Researcher: The target is phosphoglycerate mutase from Alphaproteobacteria: MAATIHLVRHGAHVEAGRVLTGRGSPLGLAPVGREQAAWAARRLTDVVRVETSPQRRTMETAAVIAEHFGLRQPFVADALDELDFGDWTGRAIADLADDPQWARWNEQRAVGQTPGGERMADAVARAVTHLEGLAQADWPGAIVCVSHADIIRGVVANYLGLSLDRVLAFDVDPGSITSLVVGDWGGHLLALNVHAG

The starting nanobody, numbered sequentially, is: QVQLVESGGGLVQAGDSLRLSCAASGRTIFLFSMGWFRQAPGKERERVASISTITGETDYADSVKGRFTISRDNAKRTLYLQMNTLKPEDTAVYYCAALKDYGWDYWGQGTQVTVSS

Modelled complex:
Amino acid sequence: MAATIHLVRHGAHVEAGRVLTGRGSPLGLAPVGREQAAWAARRLTDVVRVETSPQRRTMETAAVIAEHFGLRQPFVADALDELDFGDWTGRAIADLADDPQWARWNEQRAVGQTPGGERMADAVARAVTHLEGLAQADWPGAIVCVSHADIIRGVVANYLGLSLDRVLAFDVDPGSITSLVVGDWGGHLLALNVHAG
Amino acid sequence: QVQLVESGGGLVQAGDSLRLSCAASGRTIFLFSMGWFRQAPGKERERVASISTITGETDYADSVKGRFTISRDNAKRTLYLQMNTLKPEDTAVYYCAALKDYGWDYWGQGTQVTVSS
């Protein structure tokens, strides 16, 4: 069996660009982020299930999509959660941008360590395992999974055989749609980073 | 992508004012922050000021607080740095930069500011 899965990056949130929020922010979408979620909902078709990371920003994005398709509350899936950035969580992006360890992490995600957090490979593994679990069921339409840029980048890299050191070689913008077909044989990338022009 | 082009640099006297501009083009709607950096000869590049494109919140290096003001005009997609009460130690190449997700990934070519005694 195979499933069509649309990975949606949550819309911009009020802390975007200011702090590395990770799993540490209770804040939801900024107004522009809600517009991005609404656009994603209008672009998607044939959606029968919406899943979301447990973060408020992803839950708010997922709610907009689920409402558009007349679906019940999104299913919360911990496997779709943001990378645990450990001690970097809550730090100003401006300060991290000057930190050589942060720069090395972004260049060497395959083996890099977050300080007290997850390895990217582990976060990718939990997300991929979840998607493959969804593909074991017979869905009458597409599944939306609302998650985070790093998780979506890692899932794409996994199915394309791309090193995690290369995950920043492509974009995953706020509110964007990245589409896959996932089956027993692996996955096929249908589209990457589709967003309002 | 995103392109950034600085203008407004030049040679001025200590105590003068100067306004730098940065024109942004391309896919700018996904930028989360914009800022000004500077690099004096033989020194490391330092952040001077930044502004959130989401909230409008600003941040300044201690050495320029009260003298420099960052602002932007969303309609013109232009970032400004108003530099007042200039000092010789402000002499540097000034760079416009934009932050997307993980750091300052987009940079202009720089504009020279020289402040003579």

Modeller: All structures and outcomes here come from computation, not from measurements of binding.

Researcher: The first variant is I29M+T55Q+D101R. In CDR3, Asp101 forms a salt bridge with target Arg9. Ile29 grazes target Ala196 and Gly197, and Thr55 grazes target Val14.

Modeller: Predicted affinity decreases sharply, and no reliable binding arrangement emerges. Arginine facing arginine would replace attraction with repulsion, though three simultaneous mutations leave the cause uncertain.

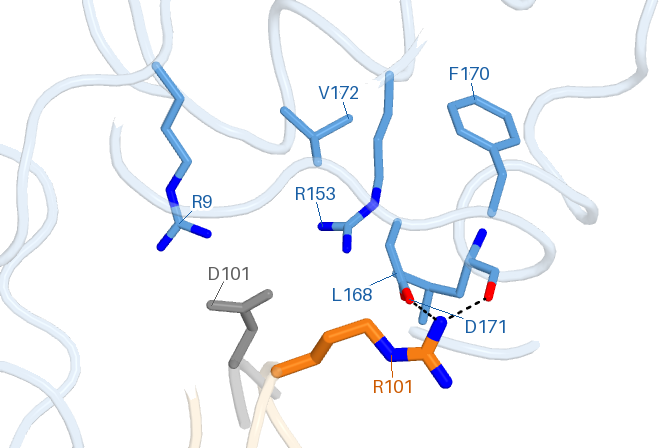
D101R near target Arg9, Arg153 and Asp171, with the old side chain gray, the new one orange and target residues blue. These views use one predicted model apiece and draw its polar contacts as dashes; some don't hold up in repeat predictions, and the text doesn't count them.

Researcher: What about F30K+E57W+D101E? Phe30 in CDR1 rests against target Asp173, Pro174 and His195. Glu57 in CDR2 pairs with target Arg18, and Asp101 with target Arg9.

Modeller: It comes out far behind the start in the prediction, again without a trustworthy placement. Glutamate keeps the charge at 101, so its extra length, the missing ring at 30 or the bulk at 57 could be responsible.

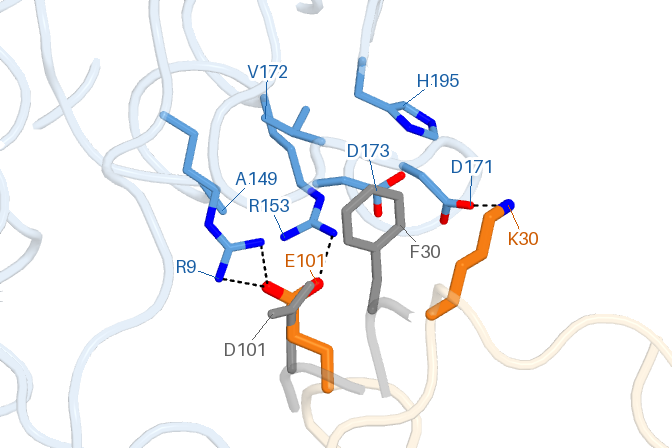
F30K and D101E near target Arg9, Arg153, Asp173 and His195.

Researcher: Consider R27L+Y102R+W104Q. Arg27 hydrogen-bonds to target His195, and Trp104 brushes target Ala97. Tyr102 lies against target Trp102, Asp150 and Leu168, hydrogen-bonding to the first two.

Modeller: That is a large predicted loss, and the complex is too uncertain to interpret. Removing Tyr102's well-connected ring is a plausible cause.

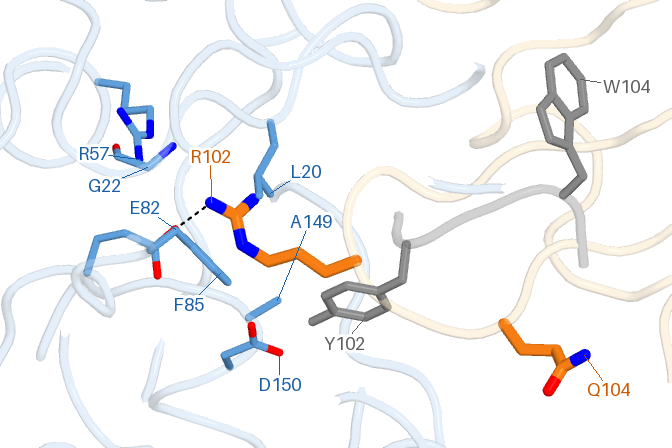
Y102R and W104Q near target Leu20, Glu82, Phe85 and Asp150.

Researcher: And I29R+E57I+G103L? Ile29 skims the target's C-terminus, Glu57 pairs with target Arg18, and Gly103 has no lasting contact.

Modeller: Predicted affinity increases, making this the best design so far. Arg29 hydrogen-bonds to the backbone of target Gly197, Ile57 leans on target Arg18, and Leu103 reaches target Asn106. The added contacts may outweigh the lost salt bridge and some lost Tyr102 contacts, but no mutation can be credited alone.

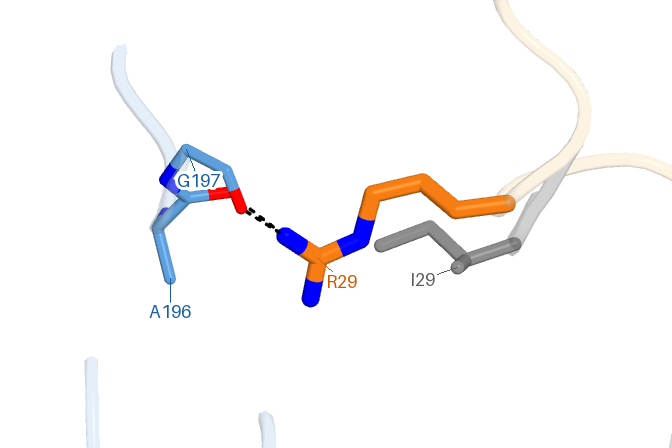
I29R beside target Ala196 and Gly197.

Researcher: On that background comes L99V+D105K, both in CDR3. Leu99 touches target Gly17, while Asp105 has no steady partner.

Modeller: The modelled interaction gets stronger, so these mutations are carried forward too. Val99 only grazes target Gly17, but Lys105 forms a salt bridge with target Asp171. A positive charge probably suits this acidic patch better. Binder Ser33 and Ser52 also gain contacts with target Gly17 and Arg18, respectively.

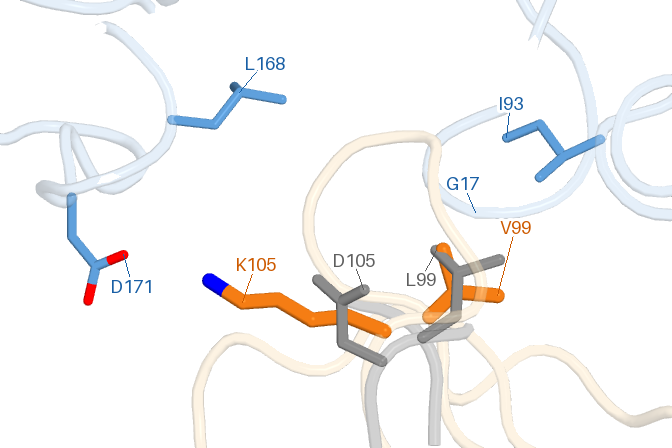
L99V and D105K near target Gly17, Ile93, Leu168 and Asp171.

Researcher: What happens with I54Y+I57L+Y102F? Ile54 skims the target around Val14 and Val32, and Ile57 touches target Arg18. Tyr102 now nestles among target Leu20, Ile93 and Trp102, hydrogen-bonding to target Arg109 and Asp150.

Modeller: It is predicted to be deleterious relative to the best design so far. Tyr54 meets target Ala12, Ala16 and Val32, and Leu57 retains the existing contact. Phe102 still touches target Leu20 and Trp102, but lacks the hydroxyl for either hydrogen bond, which may explain the loss.

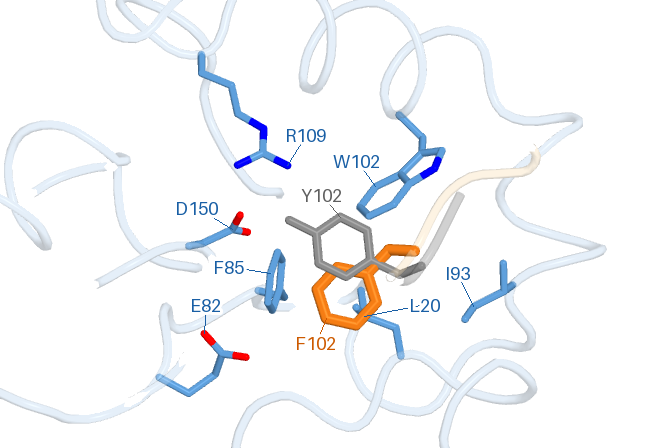
Y102F among target Leu20, Trp102, Arg109 and Asp150.

Researcher: Take F30S+F32I+K105Y. Phe30 covers target Asp173, Pro174 and His195, Phe32 meets target Ala16, Gly17 and Pro174, and Lys105 pairs with target Asp171.

Modeller: The modelled interaction gets much weaker. Neither Ser30 nor Ile32 reaches target Pro174, and Tyr105 finds no partner. Binder Asp59 and Lys100 lose salt bridges too. Shedding both ring packing and charge pairing probably adds up.

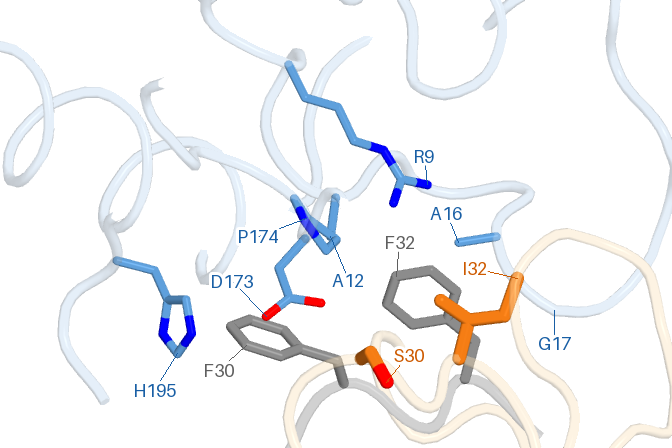
F32I and F30S near target Ala16, Gly17, Asp173 and Pro174.

Researcher: How does R27L+F30Q+D59P fare? Arg27 now binds target Asp173 as well as His195, Phe30 lies against both, and Asp59 pairs with target Arg18.

Modeller: It comes out behind in the prediction. Leu27 and Pro59 make no lasting contacts, and Gln30 retains only target Asp173. Two missing salt bridges and reduced packing could each contribute.

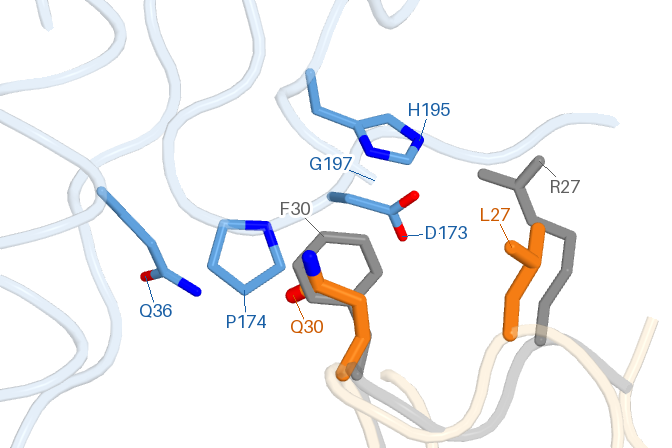
F30Q and R27L near target Asp173, Pro174 and His195.

Researcher: What of S33L+L103F? Ser33 hydrogen-bonds to the backbone of target Gly17, and Leu103 sits against target Trp102 and Asn106.

Modeller: Predicted affinity decreases. Phe103 exchanges target Trp102 for Leu168. Leu33 still touches target Gly17 but loses the hydrogen bond, while binder Ser52 and Asp59 let go of target Arg18. The bulkier leucine may displace that target loop.

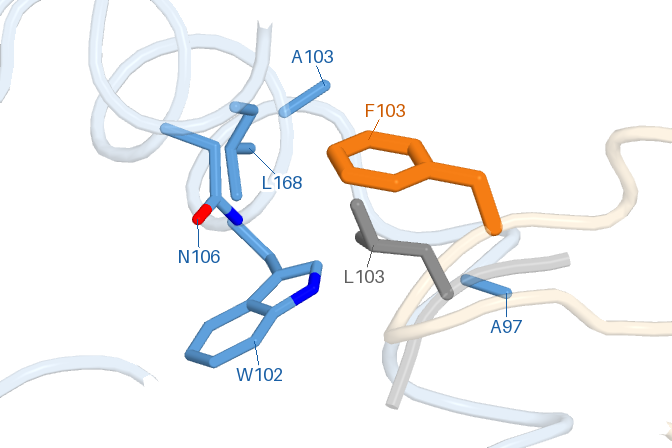
L103F near target Trp102, Asn106 and Leu168.

Researcher: And F32D+I54V? Phe32 contacts target Ala16, Gly17 and Pro174, while Ile54 lightly touches the surface around target Val14.

Modeller: The pair is predicted to be neutral and is not retained. Asp32 keeps target Ala16 and Gly17, and Val54 meets target Ala12. The ring at 32 seems dispensable, at least alongside this valine.

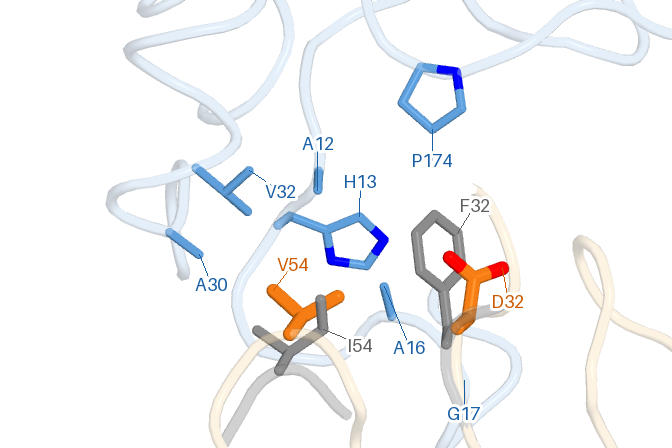
F32D and I54V near target Ala12, Ala16, Gly17 and Pro174.

Researcher: Now F30D+L103N. Phe30 rests on target Asp173, Pro174 and His195, and Leu103 on target Trp102 and Asn106.

Modeller: This is a predicted loss. Asn103 hydrogen-bonds to target Trp102 but gives up Asn106. Asp30 keeps target Pro174, yet places a negative charge beside target Asp173, and that repulsion likely contributes.

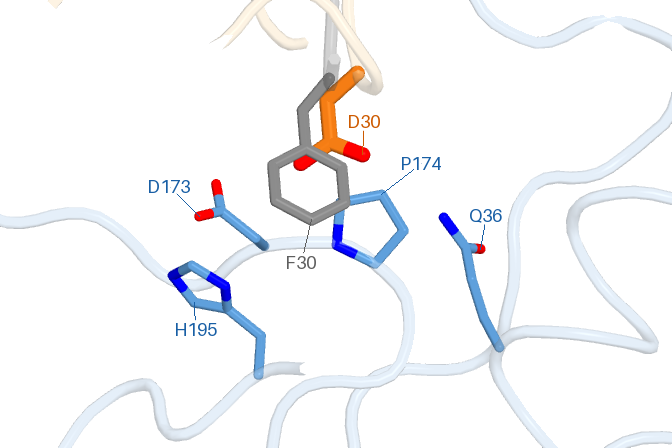
F30D near target Asp173, Pro174 and His195.

Researcher: What does F30V+K100S do? Both old residues meet target Asp173, Phe30 by packing and Lys100 through a salt bridge.

Modeller: The modelled interaction gets weaker. Val30 touches only target Asp173, and Ser100 has no steady contact. Valine is hydrophobic but probably too short to replace the ring, although the missing charge could matter as much.

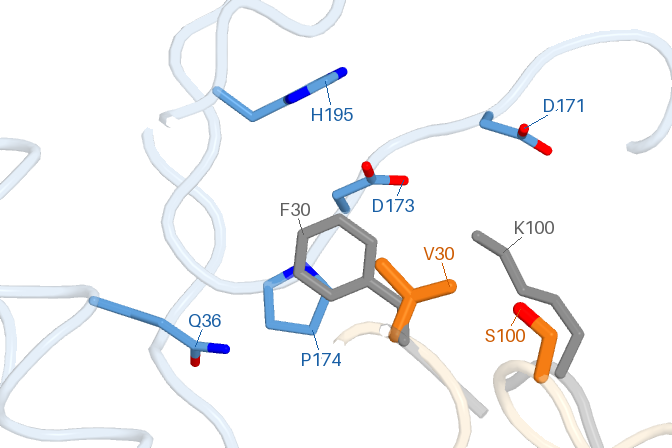
F30V and K100S near target Asp171, Asp173 and Pro174.

Researcher: And F30G+D59Q? Phe30 spans target Asp173, Pro174 and His195, and Asp59 pairs with target Arg18.

Modeller: Predicted affinity decreases greatly. Gly30 contacts nothing consistently, Gln59 merely brushes target Arg18, and binder Ser52 loses it too. Two separate anchors appear to loosen together.

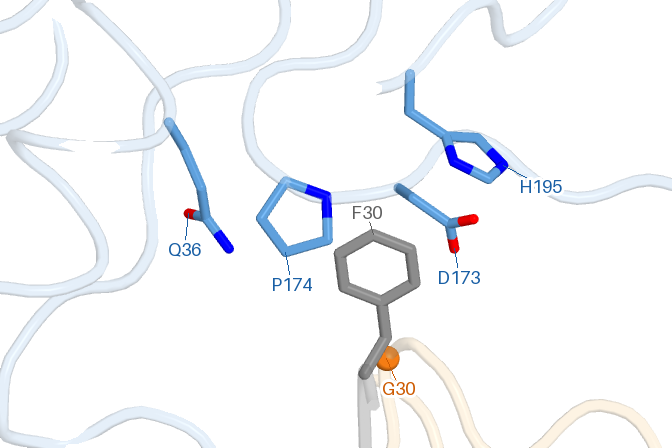
F30G near target Asp173, Pro174 and His195.

Researcher: Consider I57N+L103F. Ile57 leans on target Arg18, and Leu103 on target Trp102 and Asn106.

Modeller: Predicted affinity is about unchanged, so the best design so far stands. Asn57 makes a backbone-mediated hydrogen bond with target Arg18, and Phe103 adds target Leu168. These may offset losses elsewhere, including Tyr102's hydrogen bond to target Asp150. Phe103 is tolerated here, which casts suspicion on S33L earlier.

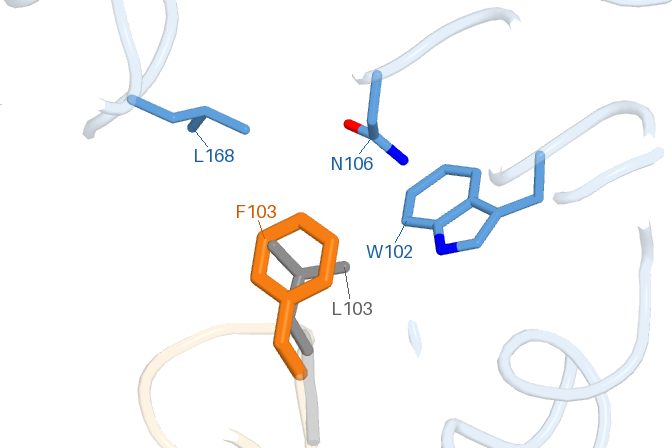
L103F beside target Trp102, Asn106 and Leu168.

Researcher: How about F32D+I54V+T55V? Phe32 touches target Ala16, Gly17 and Pro174, while Ile54 and Thr55 both skim target Val14.

Modeller: It comes out level with the best design so far in the prediction. Asp32 keeps target Ala16, Val54 meets target Ala12, and Val55 settles against target Val14. F32D+I54V was already neutral, so that extra hydrophobic contact seems to add little.

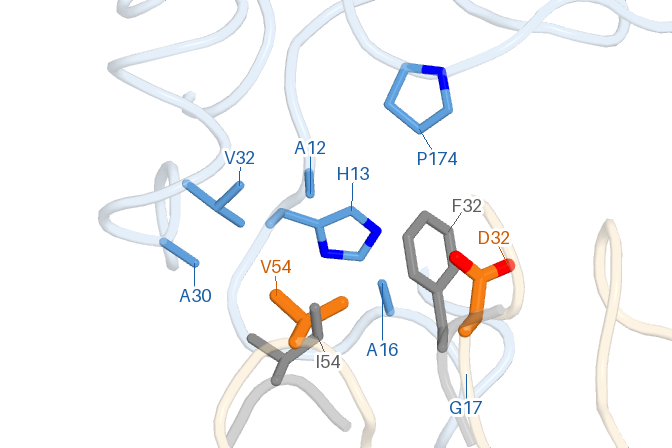
F32D and I54V near target Ala12, Ala16, Val32 and Pro174.

Researcher: Which design is best overall?

Modeller: The one carrying I29R+E57I+L99V+G103L+D105K. It comes out far ahead of the start in the prediction, with moderate confidence in its interface: QVQLVESGGGLVQAGDSLRLSCAASGRTRFLFSMGWFRQAPGKERERVASISTITGITDYADSVKGRFTISRDNAKRTLYLQMNTLKPEDTAVYYCAAVKDYLWKYWGQGTQVTVSS

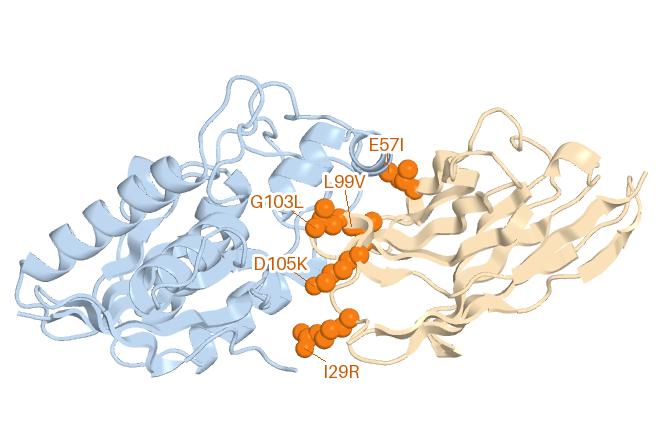
The whole final complex, with the target pale blue, the binder pale orange and side chains that differ from the start as orange spheres.

Researcher: What does this target want from a binder?

Modeller: Mutations came in groups, so individual preferences are inferences. The predictions favor complementary charges: binder Arg27 and Lys100 at target Asp173, Lys105 at target Asp171, Asp101 at target Arg9 and Arg153, and Asp59 at target Arg18.

They also favor Phe30 over target Pro174 and His195, since every variant replacing it falls behind, and Tyr102, with a ring for packing and a hydroxyl for hydrogen bonds. A small polar Ser33 suits the backbone of target Gly17, Arg29 reaches the target's C-terminus, and a large hydrophobic residue at 103 fits against target Trp102 and Asn106.

Binder positions 32, 54, 55 and 57 tolerate some change. The predictions argue against shrinking residue 30, enlarging residue 33, removing those paired charges, or placing like charges beside target Arg9 or Asp173.